Designing a minibinder against BauB

The target is the beta-alanine degradation protein BauB from Pseudomonas aeruginosa.

Target sequence: MSGRPQAVPTVQVDNAEVIVTEWRFAPGAETGRHRHGHDYVVVPLTDGTLLLETPEGDRHAPLVAGQAYFRKAGVEHNVINASAHEVVFVETEIK

Starting binder sequence: NNMSREEIELEREIARYKAQLNILDRIFARLMKLQDELKEMVKEAKEAGDEERARRVERQLREVEERMAEVAEIASPIGDRLLELYRRLWQARR

Backbone model:
Amino acid sequence: MSGRPQAVPTVQVDNAEVIVTEWRFAPGAETGRHRHGHDYVVVPLTDGTLLLETPEGDRHAPLVAGQAYFRKAGVEHNVINASAHEVVFVETEIK
Amino acid sequence: NNMSREEIELEREIARYKAQLNILDRIFARLMKLQDELKEMVKEAKEAGDEERARRVERQLREVEERMAEVAEIASPIGDRLLELYRRLWQARR
């Protein structure tokens, strides 16, 4: 049984203060389960809908182009593009 | 403050494309849910040793995946156009 397509990360900055990564998701693509070791800001470049799989259950979250948000370290989830189109966002982790 | 004619037209066009994508995204999300359910059914059939049922459900799974690809093919150029419109809007707002 084939798995989901893989989201494509491109690291844009990795220095003493921040890690900036562009994430590109084909429809249905996923990051795989991961845990964030840093606080981070997400800036969507596209609209879309994410499916977030967490140990506590699944939920959907909207992305609105240009509308940034912040999350604390410790989040553990798999992130899936639940949109029929490509989703792109930039993630800035704050060391 | 004072929006240019270009900004107004771009916002209107963006809204139209977003509405189209919303419909396609709802369809795609339903297909994704069905895909996940069928994957679980294949797993269950294989764990039970019921290879004939597993094959039947695998065929259904592939049909759903084909439908997902068709929806994505329709949505992809709409998404590309919307991204270009956002870029133009951001330039117009300087």
């Amino acid at each position: 049984m084939s798995g989901r397509p893989q989201a494509v990360p491109t690291v844009q900055v990795d220095n003493a203060e921040v890690i900036v990564t562009e994430w590109r998701f084909a429809p249905g693509a996923e990051t795989g389960r991961h845990r964030h070791g840093h606080d981070y800001v997400v800036v969507p470049l596209t609209d879309g809908t994410l499916l977030l799989e967490t140990p506590e259950g699944d939920r959907h979250a909207p992305l609105v182009a240009g509308q940034a948000y912040f999350r604390k370290a410790g989040v553990e989830h798999n992130v899936i593009n639940a949109s029929a189109h490509e989703v792109v966002f930039v993630e800035t982790e704050i060391k | 403050n004072n929006m240019s004619r270009e900004e107004i037209e771009l916002e209107r066009e963006i809204a139209r494309y977003k509405a189209q994508l919303n419909i396609l995204d709802r369809i795609f999300a339903r297909l994704m849910k069905l895909q996940d359910e069928l994957k679980e059914m294949v797993k269950e059939a294989k764990e039970a040793g019921d290879e004939e049922r597993a094959r039947r459900v695998e065929r259904q799974l592939r049909e759903v995946e084909e439908r997902m690809a068709e929806v994505a093919e329709i949505a992809s150029p709409i998404g590309d156009r919307l991204l270009e419109l956002y870029r133009r809007l951001w330039q117009a707002r300087r």

All structures and outcomes here are computed predictions, not measurements.

Q: In the binder's first helix, A29 grazes target A82 and K39 rests on target M1. In its second, Y86 hydrogen-bonds to target D47 and touches target A65. What are A29E, K39E and Y86F likely to do to binding?

A: They are predicted to diminish it, so the starting design stays. E29 hydrogen-bonds to target H60 and E39 to the backbone of target G3, but F86 hardly reaches target D47. Losing the tyrosine hydroxyl may outweigh those gains.

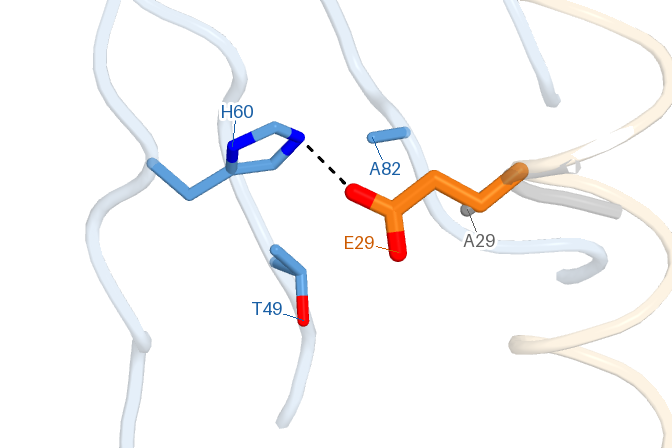
A29E near target T49, H60 and A82, with the old side chain gray, the new one orange and target residues blue. Here and below, any dashes link polar atoms that lie close in one sampled model; some don't hold up in repeat predictions, and the text doesn't count them.

Q: Binder F28 lies against target loop residues P27, G28 and A82 to A84, while K39 meets target M1 and A75 meets target A84. What's the likely effect of F28S, K39D and A75Q?

A: A large predicted loss in binding, and the candidate is dropped. It has no reliable placement, possibly because serine cannot cover the surface that the ring does.

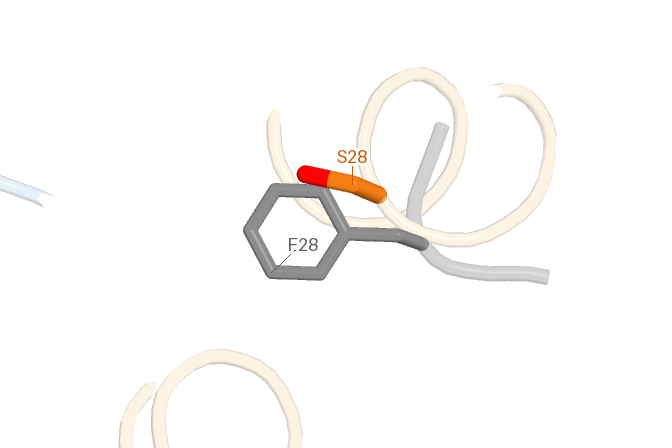
F28S, with the earlier binder overlaid on the new pose.

Q: Binder D25, in the first helix, hydrogen-bonds to target H85 and the backbone of target A84; K39 touches target M1. With D25S and K39E, would the binder hold on more firmly?

A: No, it is predicted to hold far less firmly, and neither replacement is kept. The pose becomes uncertain. Short, uncharged serine probably cannot reproduce the aspartate's bonds.

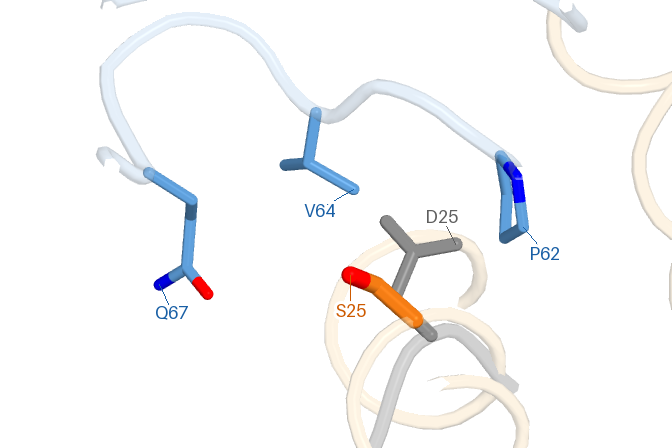
D25S near target P62, V64 and Q67, with the earlier binder overlaid on the new pose.

Q: Binder K18, in the first helix, only brushes target D47, and K39 contacts target M1. Do K18R and K39R raise, lower or preserve binding?

A: They slightly raise predicted binding, giving the best design so far. R18 forms a salt bridge with target D47, and R39 hydrogen-bonds to the backbone of target S2 and G3. Arginine's reach and additional hydrogen-bond donors may help at either site.

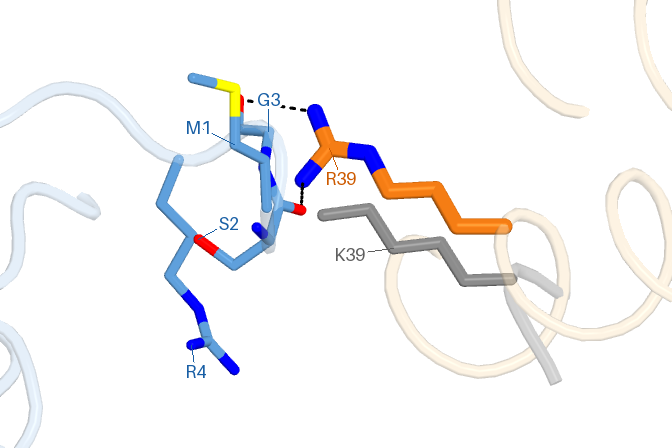
K39R beside target M1, S2, G3 and R4.

Q: Binder D25 bonds to target A84 and H85, and second-helix W90 leans on target A65. Gain, loss or no change from D25H and W90F?

A: A large predicted loss, so both are discarded. No dependable pose emerges. As with serine, removing the carboxylate is the suspected cause, though W90F may contribute.

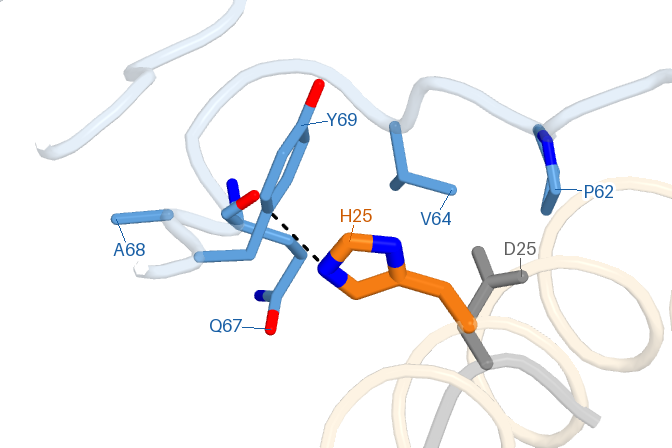
D25H near target P62, V64 and Q67 to Y69, with the earlier binder overlaid on the new pose.

Q: Binder R39 bonds to target S2 and G3, and Y86 to target D47. Would a candidate with R39K and Y86H lose its grip?

A: No, its predicted grip stays about the same, and the best design so far stands. K39 keeps the bond to target S2, H86 bonds to target D47, and binder L83 settles against target T46. Histidine seems able to fill the tyrosine's polar role.

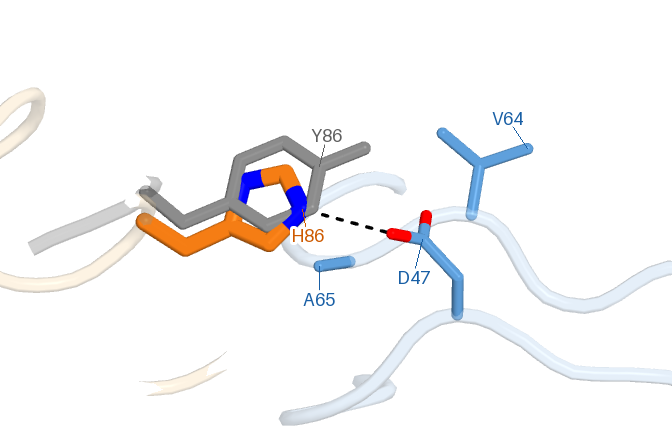
Y86H beside target D47, V64 and A65.

Q: Binder R18 and Y86 both engage target D47, while L24 grazes target A84. What are R18N, L24V and Y86M likely to do to binding?

A: They are predicted to diminish it greatly and are not kept. V24 still grazes target A84, N18 scarcely reaches target D47, and M86 rests only on target A65. New packing elsewhere, on target M1 and G66, apparently cannot offset leaving that aspartate without its polar partners.

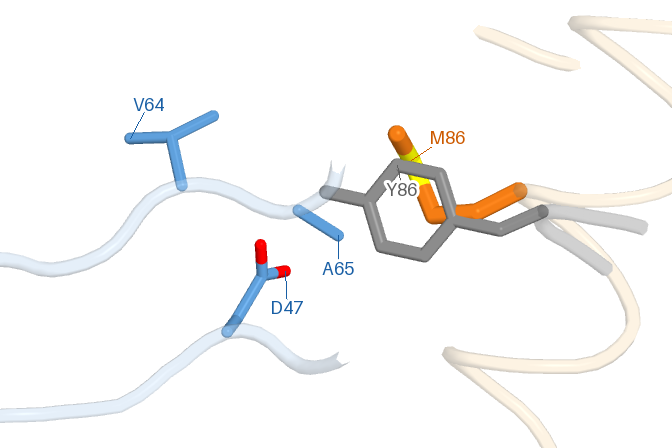
Y86M beside target D47, V64 and A65.

Q: Along the binder's second helix, A72 touches target P27, G79 has no steady partner, and Y86 bonds to target D47. What's the likely effect of A72S, G79F and Y86Q?

A: A predicted gain in binding, and this becomes the best design so far. S72 hydrogen-bonds to the backbone of target A84, F79 lies against target T46 and H85, and Q86 keeps a bond to target D47. Binder F28 also picks up target A82. The new ring plausibly fills space that glycine leaves empty, but the credit cannot be assigned to one replacement.

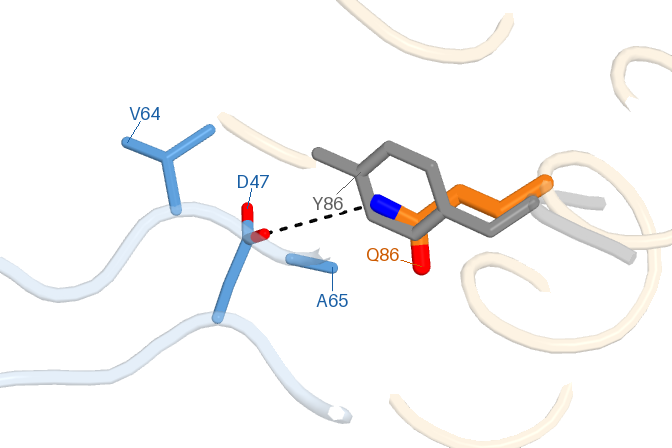
Y86Q beside target D47, V64 and A65.

Q: In the same helix, binder E66 makes no lasting target contact and L83 skims target L45 and T46. With E66A and L83Q, would the binder hold on more firmly?

A: No, its modelled hold is about as firm, and neither is adopted. A66 remains uninvolved and Q83 skims the same residues, suggesting that both are peripheral, although a few contacts shift elsewhere.

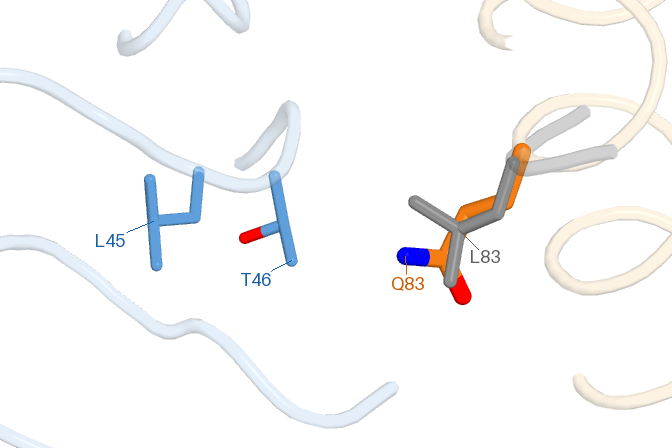
L83Q beside target L45 and T46.

Q: Binder K33 and S76 lack steady target contacts, and L83 brushes target L45 and T46. Do K33A, S76A and L83Q raise, lower or preserve binding?

A: They roughly preserve predicted binding and are not carried forward. None adds a contact. Binder D25 loses its bond to target H85 and F28 its contact with target A82, so those particular interactions appear dispensable here.

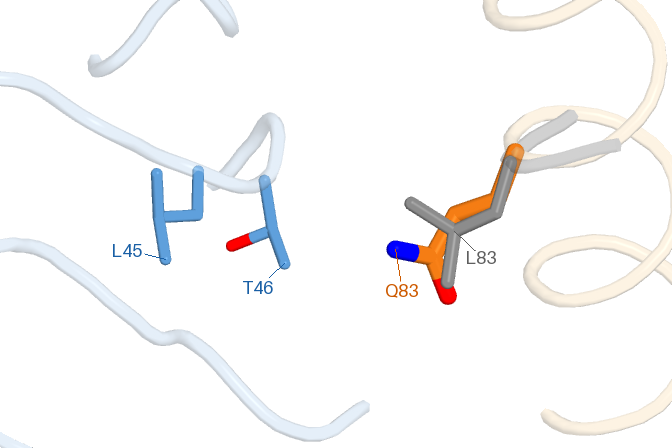
L83Q with target L45 and T46.

Q: Binder F28 covers target P27 and A82 to A84, D36 forms a salt bridge with target R4, and S72 bonds to target A84. Gain, loss or no change from F28M, D36Q and S72L?

A: A large predicted loss, and the candidate is set aside. Its placement is too uncertain to read contacts from. Flexible methionine may substitute poorly for a flat ring, but a charge and a hydroxyl disappear too.

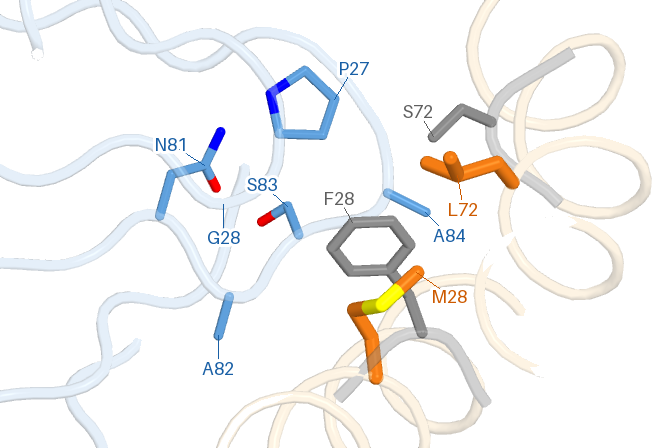
F28M and S72L near target P27, G28 and N81 to A84.

Q: Binder M32 sits on target I80 and A82, S72 bonds to target A84, and Q86 to target D47. Would M32L, S72W and Q86K loosen the binder's grip?

A: Yes, its predicted grip loosens greatly, so none is kept. L32 retains only target A82, W72 trades the hydrogen bond for packing against target P27, and K86 forms a salt bridge with target D47. Lost packing at binder position 32 or excess bulk at 72 may outweigh that bridge.

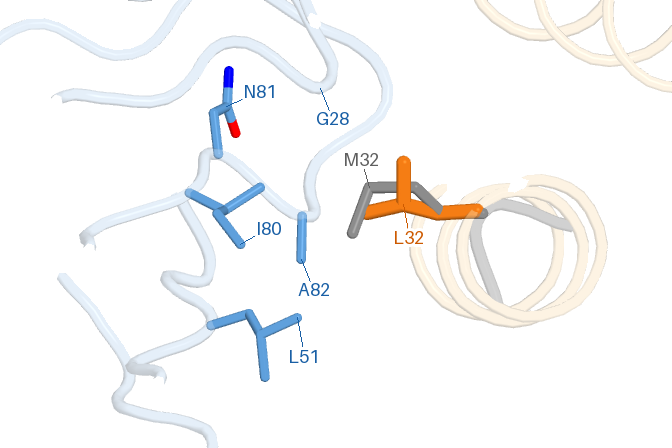
M32L near target G28, L51 and I80 to A82.

Q: Binder R18 pairs with target D47, R39 bonds to target S2 and G3, and F79 covers target T46 and H85. What are R18K, R39K and F79G likely to do to binding?

A: They are expected to diminish it, and the best design so far stays. K18 keeps the salt bridge and K39 the bond to target S2, but G79 loses the ring's contacts. That gap is the likeliest cause, though contact with target G3 also goes.

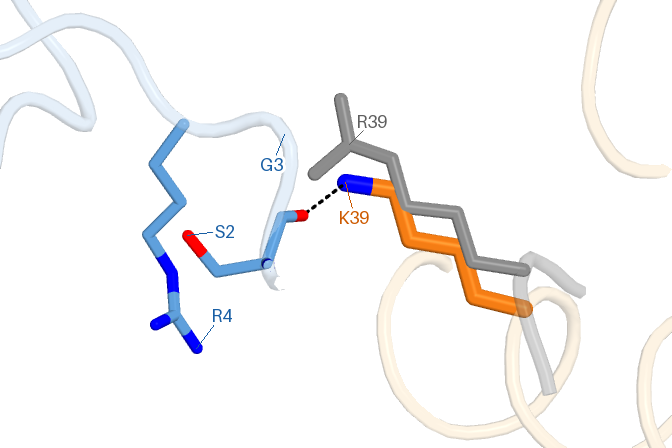
R39K beside target S2, G3 and R4.

Q: Binder S72 bonds to target A84, F79 rests on target T46 and H85, and L83 grazes target L45 and T46. What's the likely effect of S72A, F79S and L83H?

A: No real change is predicted, and none is adopted. A72 touches target P27, S79 hydrogen-bonds to target H85, and H83 lies against target T46. The last two may share the work of the phenylalanine.

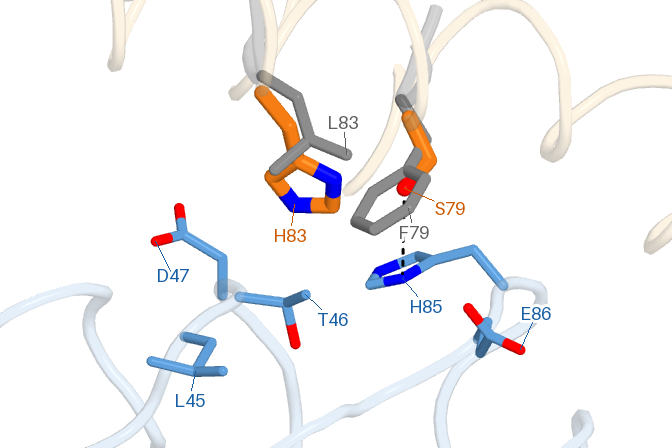
F79S and L83H near target L45 to D47, H85 and E86.

Q: Binder K33 has no steady target partner, and L83 lightly touches target L45 and T46. With just K33A and L83Q, would the binder hold on more firmly?

A: No, its computed hold is about the same, so nothing is carried forward. Neither position gains a contact, and losing the bond from binder D25 to target H85 again seems tolerable.

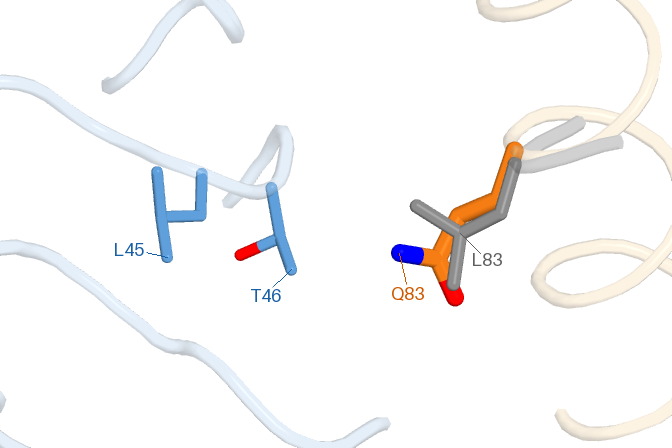
L83Q next to target L45 and T46.

Q: Binder F28 lies on target P27 and A82 to A84, while A75 touches target A84 and V71 just reaches it. Do F28E, V71W and A75W raise, lower or preserve binding?

A: They lower predicted binding sharply and are discarded. No trustworthy pose remains. A charge probably suits this largely nonpolar patch poorly, and the tryptophans may crowd the target loop.

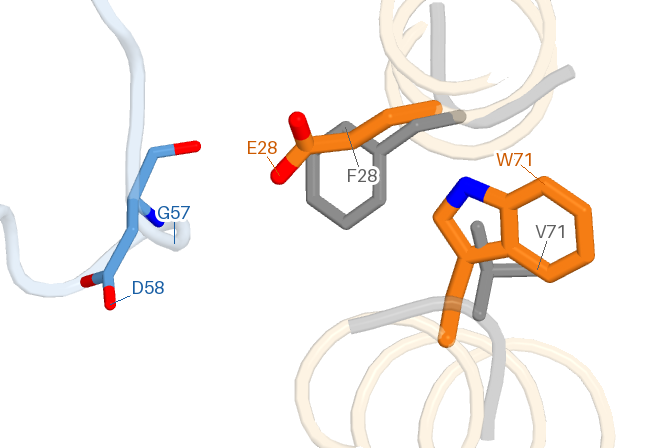
F28E and V71W near target G57 and D58, with the earlier binder overlaid on the new pose.

Q: Binder I27 and E73, on different helices, make no steady target contact, and L83 skims target L45 and T46. Gain, loss or no change from I27E, E73A and L83Q?

A: A slight predicted gain, making this the best design so far. The contacts are unchanged and do not explain it.

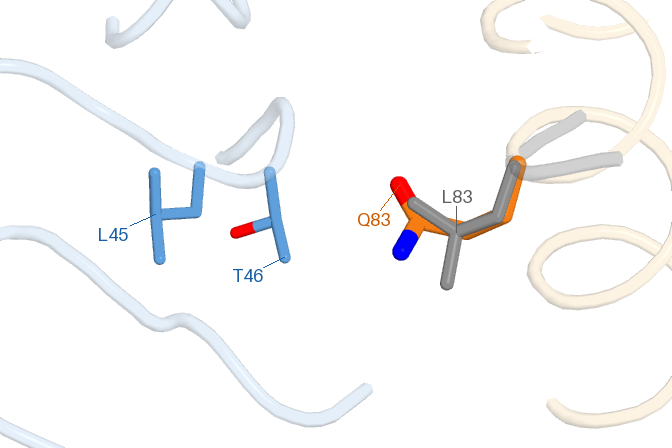
L83Q alongside target L45 and T46.

Q: Binder F79 covers target T46 and H85, and nearby L82 rests on target D47. Would a candidate with F79S and L82R lose its grip?

A: No, its predicted grip is about the same, and it is not adopted. S79 hydrogen-bonds to target H85 and R82 forms a salt bridge with target D47, while binder Q86 loses its bond there. The exchanges may roughly cancel.

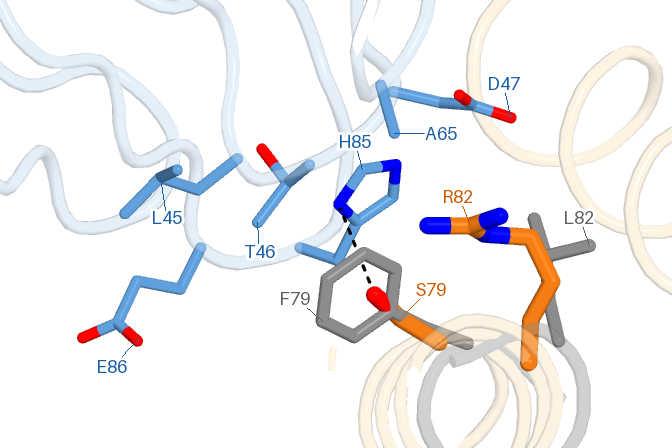
F79S and L82R near target L45 to D47, A65, H85 and E86.

The best design overall carries K18R, I27E, K39R, A72S, E73A, G79F, L83Q and Y86Q, and is predicted to bind far better than the start.

Final sequence: NNMSREEIELEREIARYRAQLNILDREFARLMKLQDELREMVKEAKEAGDEERARRVERQLREVEERMAEVSAIASPIFDRLQELQRRLWQARR

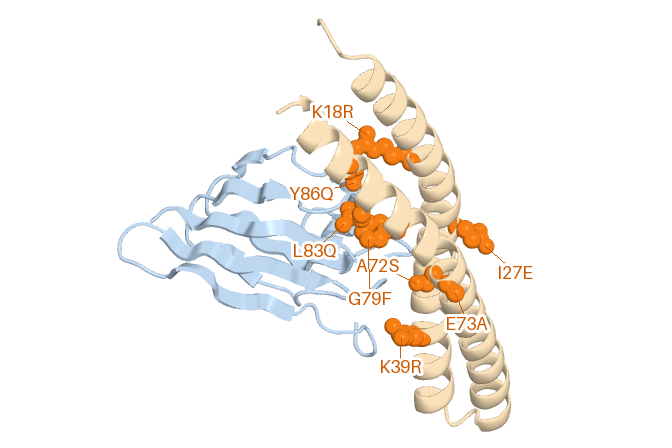
The final complex, with the target pale blue, the binder pale orange and side chains that differ from the start as orange spheres.

The predictions favor a binder centered on the target's A82 to H85 loop, with aspartate at binder position 25 for hydrogen bonds and phenylalanine at 28 for packing. Every candidate replacing either fares far worse, though always with other replacements. Around them, the favored designs keep binder M32, D36 opposite target R4, and small side chains at 72 and 75. Binder position 79 appears to need a side chain that reaches target H85, whether phenylalanine or, with a neighboring replacement, serine.

They also favor polar partners for target D47: arginine at binder position 18, and glutamine, tyrosine or histidine at 86. Arginine at binder position 39 suits the backbone at the target's N-terminus. Judging from combined replacements, the binder features to avoid are bulk at 71, 72 and 75, glycine at 79, acids at 39, and purely nonpolar side chains at 86.